# A minibinder against a Roadblock/LAMTOR2 domain

The target is a Roadblock/LAMTOR2 domain-containing protein. The binding site spans one face of its β-sheet, an adjacent helix and nearby loops, where the target meets the two helices of a 65-residue minibinder. All structures and outcomes here are computed predictions, and no binding was measured.

Target sequence: MAQVTSIANEEIETLLSRLQTKQTVQSVLVLERQTGSIIRSSGSIASRSNEDLVTEYAGMVWNFLKSAEDLVNGMNEDDALKLLRVRTKMHELCIVPDPKFLLIVIHDTPQA

Starting binder sequence: NSFFNFDLESEKERELAWQAFYELAEEIPEAAEKGIDTPEYQELKAEIVELMEMLAEAEEKANQQ

Co-folded model of the target and the binder:
Amino acid sequence: MAQVTSIANEEIETLLSRLQTKQTVQSVLVLERQTGSIIRSSGSIASRSNEDLVTEYAGMVWNFLKSAEDLVNGMNEDDALKLLRVRTKMHELCIVPDPKFLLIVIHDTPQA
Amino acid sequence: NSFFNFDLESEKERELAWQAFYELAEEIPEAAEKGIDTPEYQELKAEIVELMEMLAEAEEKANQQ
Repeated sequence: MAQVTSIANEEIETLLSRLQTKQTVQSVLVLERQTGSIIRSSGSIASRSNEDLVTEYAGMVWNFLKSAEDLVNGMNEDDALKLLRVRTKMHELCIVPDPKFLLIVIHDTPQA
Repeated sequence: NSFFNFDLESEKERELAWQAFYELAEEIPEAAEKGIDTPEYQELKAEIVELMEMLAEAEEKANQQ
């Protein structure tokens, strides 16, 4: 217990330091591809006060991805969506599809 | 691969592994900006996907016990 706790604290401190270096990243979401259920979330979106919002957000992204894949497949049946980026005034969603999972990285919109 | 030294049967170590996963995932936007056909992006994505699969499977097995 204590030995694992000591290792855990050191690893967490290392990860937090790297997160501070990547301060433009707001959140990471991992969804199960078939259901859109949230497997894991991290960052500001993982705040306990945002639980209902996170669930709604995930569902909207999951449904939007289906439409984007339909577009890509509709243009060419042999094609596949590899990356979906949604850039807004405030944020960018970087959405990486996978057969089993859906990775969503939310970060500040890059300054031009 | 061998750089993942976590005992995934341990709930606490699974949490540490998820934190390492988030760190890797945070590199995706910058790597993708350079190009998704690059070896750098493809290798990063492959590692992230492999880690997601390992962690999801380990959590599923833990829940079955």

Each mutant is built from the best design so far, called the reference, and compared with it. Mutations always belong to the binder and carry forward only when a mutant becomes the reference.

## The sheet face and its edges

I48M changes a helix 2 residue that only grazes target Leu103. Predicted binding remains comparable, and the starting design stays the reference. Methionine rests more fully against Leu103, but the closer contact seems to add little.

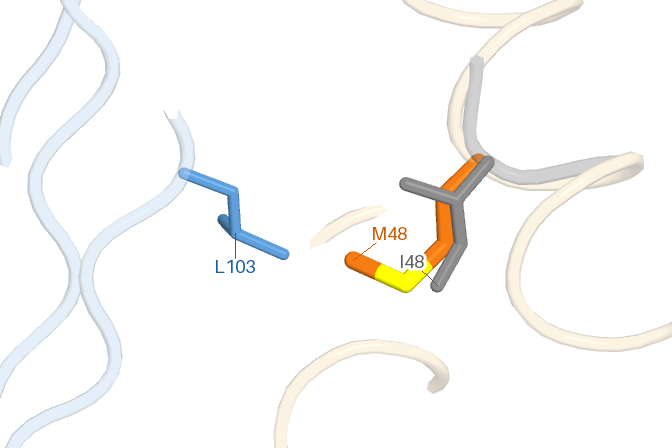
I48M beside target Leu103, with the old side chain in gray, the new one in orange and target residues in blue. The close-ups each come from a single predicted structure, whose polar contacts are dashed; some don't hold up in repeat predictions, and the text doesn't count them.

Y22L/A25W/E59Y alters both helices. In helix 1, Tyr22 lies against target Val28, Arg40 and Ser42 and hydrogen-bonds to the Ser41 backbone, while Ala25 touches target Leu103. In helix 2, Glu59 forms a salt bridge with target Arg40. Judged against the reference, the mutant has greatly diminished predicted binding and no reliable placement on the target. Tryptophan may be too bulky for the space alanine occupies, though any of the mutations could contribute.

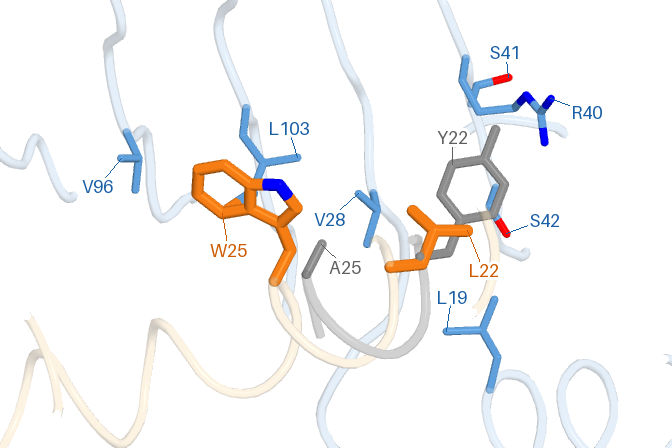
Y22L/A25W with target Val28, Arg40, Ser42 and Leu103.

E23Q/A32Y replaces Glu23, which touches target Leu15 and pairs with Arg18, and Ala32, which sits against target Leu83. The predicted result is a loss in affinity. Gln23 meets target Leu15, Leu16 and Leu19, while Tyr32 contacts target Leu83, Arg85 and Cys94 and hydrogen-bonds to the Ile95 backbone. These gains may not repay the loss of the salt bridge and of a hydrogen bond from the binder's Pro29 backbone to target Arg85.

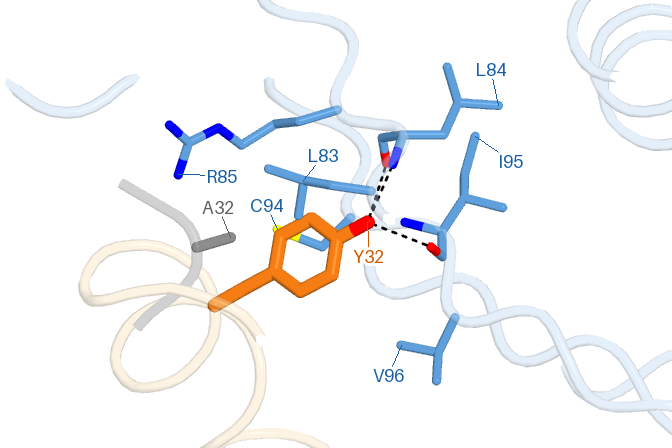
A32Y with target Leu83, Arg85, Cys94 and Ile95.

P29D replaces that helix 1 proline, whose ring rests on target Val105 and His107. Modelled binding deteriorates. Asp29 keeps the backbone bond, adds a salt bridge to target Arg85 and touches Cys94 and Val105, but binder Tyr22 loses its hydrogen bond. Proline may shape the helix in a way that an extra charge pair cannot replace.

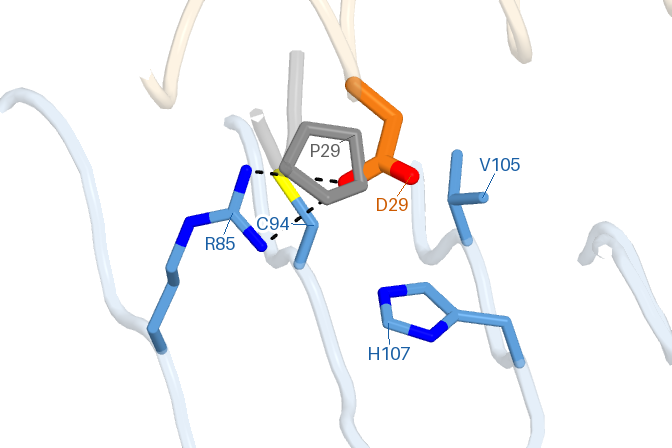
P29D with target Arg85, Cys94, Val105 and His107.

M52Q puts an amide in helix 2 where methionine contacts target Val30 and Phe101. Relative to the reference, it is predicted to weaken binding sharply, leaving the bound arrangement uncertain. Since the side chains are similar in size, the likely cause is polarity in a hydrophobic patch.

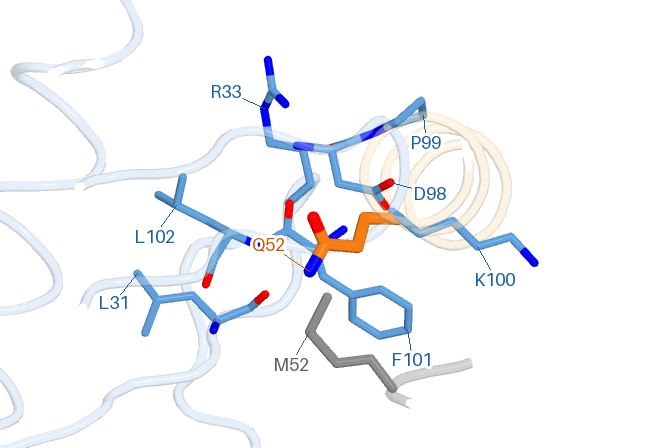
M52Q overlaid on the reference pose, near target Asp98, Lys100 and Phe101.

P29N again removes the proline ring from target Val105 and His107. The computed outcome is lower affinity. Asn29 hydrogen-bonds to target Arg85 and Glu92 and touches Cys94 and His107. Both polar replacements make new interactions yet do worse, which suggests that proline's rigid, nonpolar ring matters.

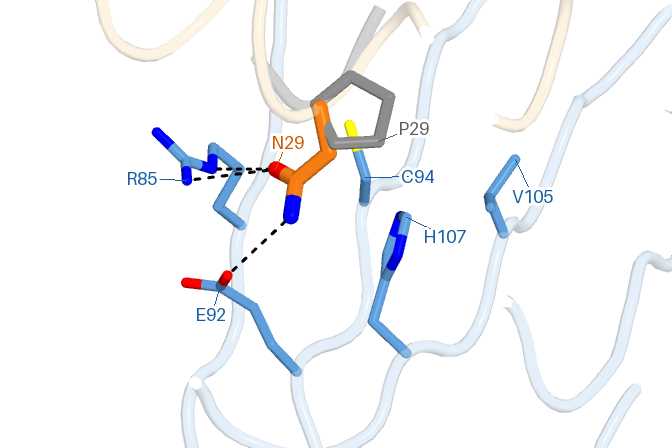
P29N with target Arg85, Glu92, Cys94 and His107.

W18Y/K45F/E59Q changes Trp18, which lies on target Ile39 and Arg40, Lys45, which touches target Val96, and Glu59, the partner of target Arg40. Predicted binding deteriorates severely, and no dependable complex emerges. Shrinking the ring and neutralizing the acid may together loosen the hold on Arg40, but the effect of K45F cannot be separated out.

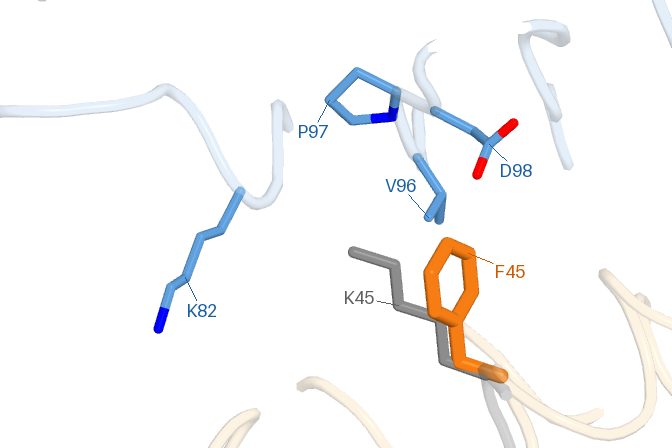
K45F overlaid on the reference pose, near target Val96, Pro97 and Asp98.

## Helix 1 and the charged rim

Y22M/E26A/E30D replaces Tyr22 on the target sheet, Glu26 against target Val25, and Glu30, which pairs with target Lys22. Compared with the reference, it confers essentially no change in expected binding and is not kept. Met22 covers target Val28, Arg40, Ser41 and Ser42, Ala26 and Asp30 retain their predecessors' partners, and binder Gln19 gains contact with target Leu16. A long hydrophobic chain can apparently stand in for tyrosine in this combination.

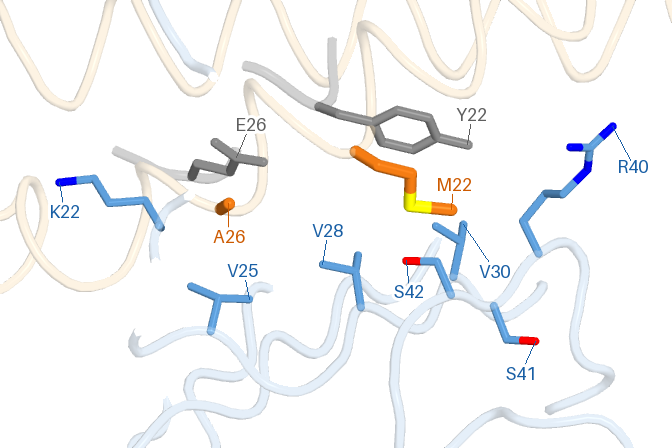
Y22M/E26A with target Val25, Val28, Arg40 and Ser42.

E13L/Y22V/I36V changes Glu13, which just brushes target Val4, the sheet-facing Tyr22, and Ile36, a loop residue against target Lys82 and Leu83. The prediction is a large loss in affinity, with no well-defined binding mode. Valine is short and poorly suited to helices, so position 22 is a plausible but unproven cause.

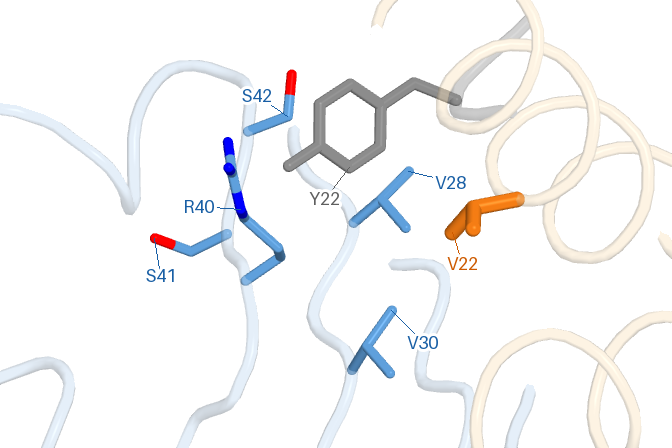
Y22V overlaid on the reference pose, with target Val28, Arg40 and Ser42.

E30D/E33D shortens two acids in helix 1: Glu30, paired with target Lys22, and Glu33, paired with target Arg85 and Arg87. Predicted binding improves, and this mutant becomes the reference. Asp30 scarcely reaches Lys22, and Asp33 keeps only the bridge to Arg85, so the contacts do not explain the gain.

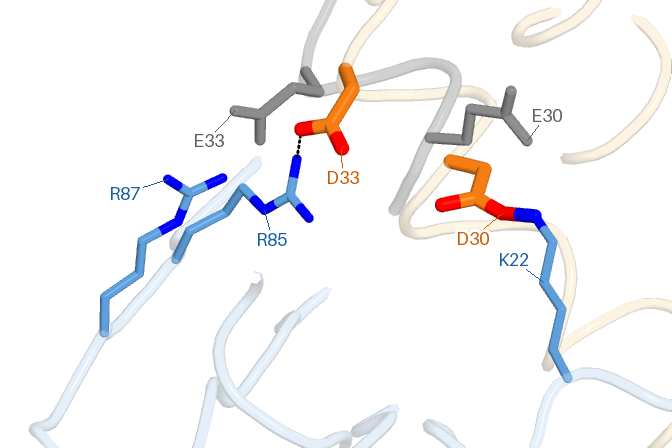
E30D/E33D with target Lys22, Arg85 and Arg87.

F3L/Y22F/I28V alters Phe3, which has no lasting target contact, and Ile28, which lightly touches target Cys94, Val96 and Leu103. It also removes the Tyr22 hydroxyl that can bond to the target Ser41 backbone. Against the new reference, modelled binding is greatly diminished, and the binder's position is uncertain. The cost could come from the hydroxyl or from altered packing within the binder; this mutant cannot distinguish them.

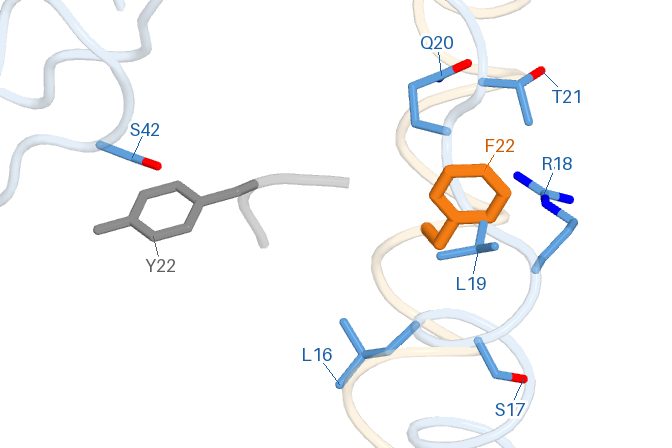
Y22F overlaid on the reference pose, with target Leu16, Leu19 and Ser42.

F4W/A32G enlarges Phe4, a loop residue without a stable target partner, and trims Ala32, now only marginally touching target Leu83 and Arg85. Computed affinity falls. Neither position changes its contacts, although binder Leu16 gains contact with target Ile12 and binder Pro29 with target Cys94. The contacts offer no clear reason, but glycine may destabilize helix 1.

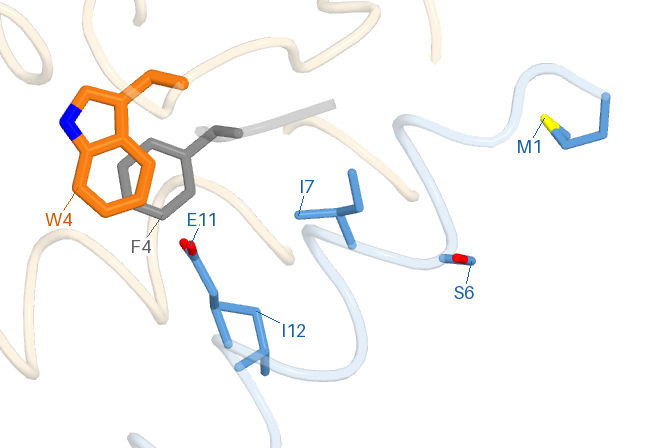
F4W with target Ile7, Glu11 and Ile12.

## The target helix and the Val30 patch

Y22F/E23R/E53N changes Tyr22, still on target Val28 and Ser42 and bonded to Ser41, and Glu23, which has no persistent contact in this reference. It also replaces Glu53, which touches target Phe101 and lies near the like-charged Asp98. Predicted binding improves, and all three mutations enter the reference. Phe22 covers target Val28, Arg40, Ser41 and Ser42. Arg23 lies along target Leu16 and Leu19 and hydrogen-bonds to the Leu19 backbone, while Asn53 skims target Lys100 and Phe101. The arginine contacts and reduced repulsion may outweigh what is lost, including the contacts of binder Val49 with target Asp98 and binder Met52 with target Val30.

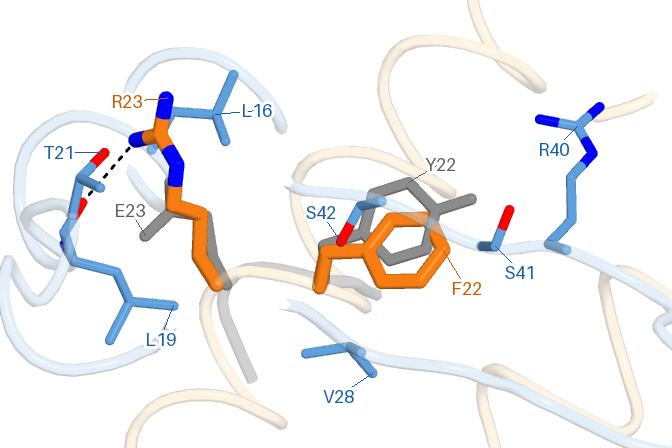
Y22F/E23R with target Leu16, Leu19, Val28 and Arg40.

R23E reverts only the arginine lying on target Leu16 and Leu19. Judged against the reference, it confers diminished predicted binding. Glu23 again finds no steady partner, which isolates a benefit of Arg23. Arginine probably suits this spot because its long chain can pack against leucines while its tip donates a hydrogen bond to a backbone carbonyl.

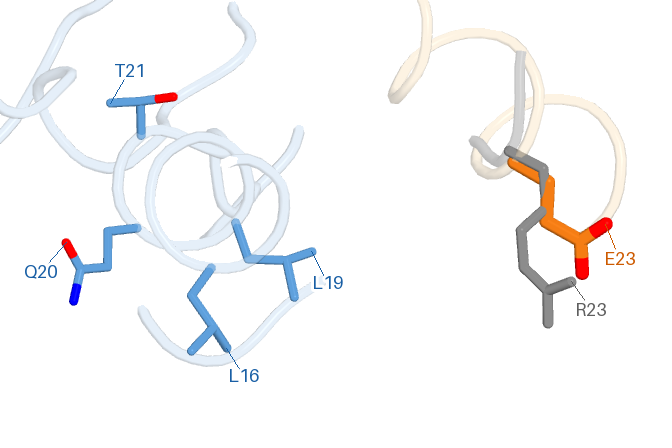
R23E with target Leu16, Leu19, Gln20 and Thr21.

M52F replaces a methionine whose packing is now limited to target Phe101. The prediction is a gain in affinity, making this mutant the reference. Phe52 reaches target Val30, Ile39 and Phe101. Binder Ile48 and Val49 also settle against Phe101 as binder Ala56 leaves it, and binder Phe6 meets target Glu11. The larger nonpolar ring seems to fill the patch where glutamine did poorly.

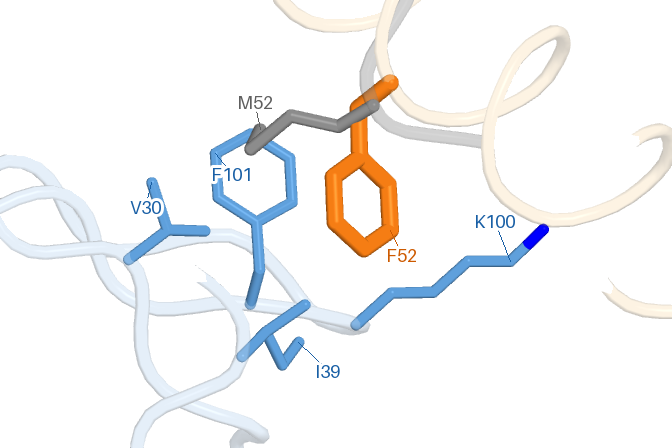
M52F with target Val30, Ile39 and Phe101.

E27Y/F52Y replaces Glu27, salt-bridged to target Lys22, and adds a hydroxyl to the ring on target Val30, Ile39 and Phe101. Expected binding deteriorates sharply, with no trustworthy bound structure. A penalty for burying the hydroxyl would agree with M52Q, but removing the salt bridge may also matter.

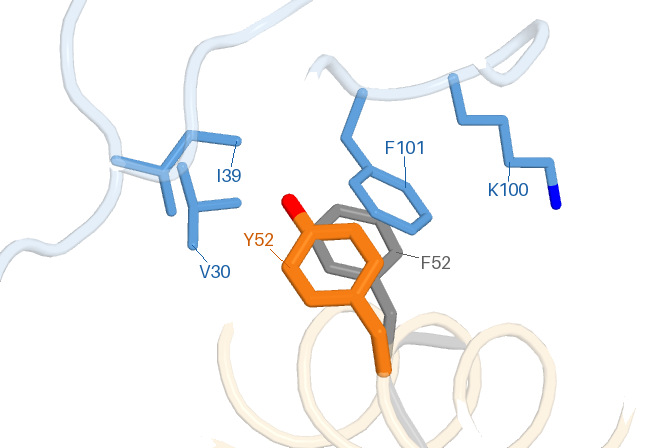
F52Y overlaid on the reference pose, with target Val30, Ile39 and Phe101.

L24E introduces a charge where a helix 1 leucine meets target Leu19. Relative to the reference, it is predicted to bind far more weakly, and the binder cannot be placed with confidence. The likely cost is drawing a carboxylate out of water and into a hydrophobic contact.

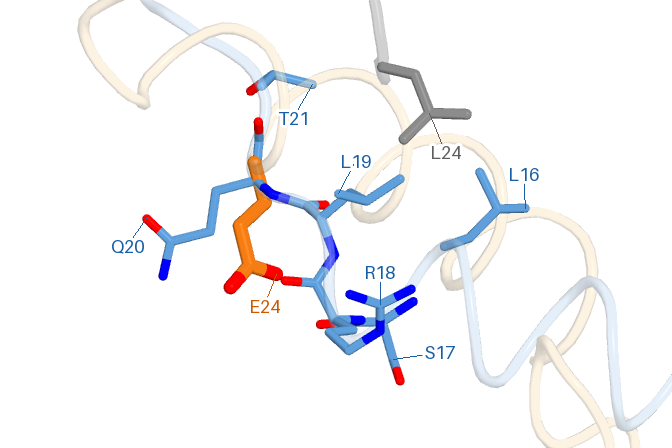
L24E overlaid on the reference pose, near target Leu16, Arg18 and Leu19.

W18F/F22L shrinks Trp18, on target Ile39 and Arg40, and Phe22, which now spans target Val28, Val30, Arg40, Ser41 and Ser42. The modelled result is a loss in affinity. Phe18 retains only target Arg40 and Leu22 only target Val28. Binder Ala25 and Ile48 also lose contact with target Val28 and Leu103, respectively. Together, the smaller side chains appear to cover too little of the sheet.

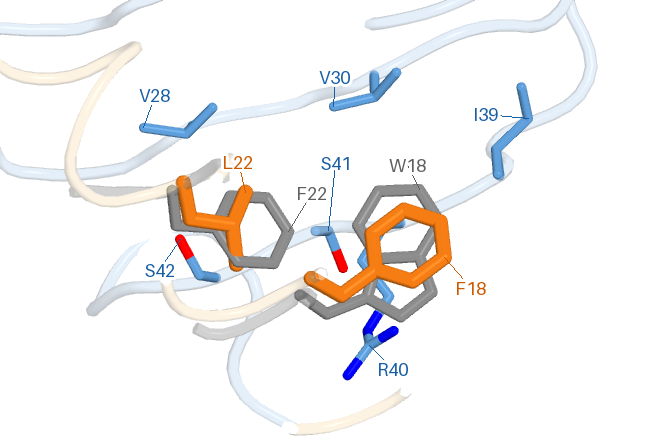
W18F/F22L with target Val28, Val30, Ile39 and Arg40.

## The whole interface

The best design is the reference established by M52F, carrying Y22F/E23R/E30D/E33D/M52F/E53N. It is predicted to bind far better than the starting design, and its interface is modelled with confidence.

Final binder sequence: NSFFNFDLESEKERELAWQAFFRLAEEIPDAADKGIDTPEYQELKAEIVELFNMLAEAEEKANQQ

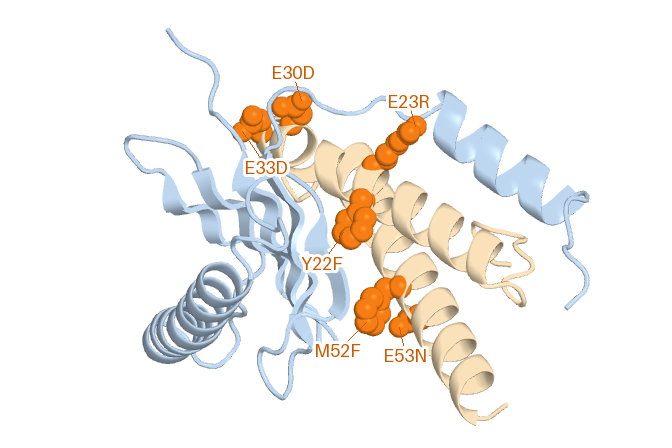
The final complex, with the target in pale blue, the binder in pale orange and side chains that differ from the start as orange spheres.

The predictions favor broad hydrophobic coverage of the target sheet. Binder Trp18, Phe21, Phe22 and Phe52 supply it across target Val28, Val30, Ile39, Phe101 and Leu103. Position 22 appears to need a large side chain, with tyrosine, phenylalanine and methionine each workable in some combination, while position 52 does best with phenylalanine. Against target Leu19, the preferred binder residues are a nonpolar Leu24 and a long hydrogen-bond donor, Arg23. Proline is favored at position 29.

Around this core, binder acids pair with basic target residues: Glu15 and Glu59 with Arg40, Glu27 and Asp30 with Lys22, Asp33 with Arg85, and Asp37 with Lys82. The shorter acids at 30 and 33 are supported only as a pair, and a neutral residue at 53 only as part of a triple mutant.

The predictions argue against polar side chains at 52, acids at 23 or 24, and aspartate or asparagine at 29. Leucine or valine at 22 and replacements of Ala32 or Glu59 also look unfavorable, although those were tested only alongside other mutations.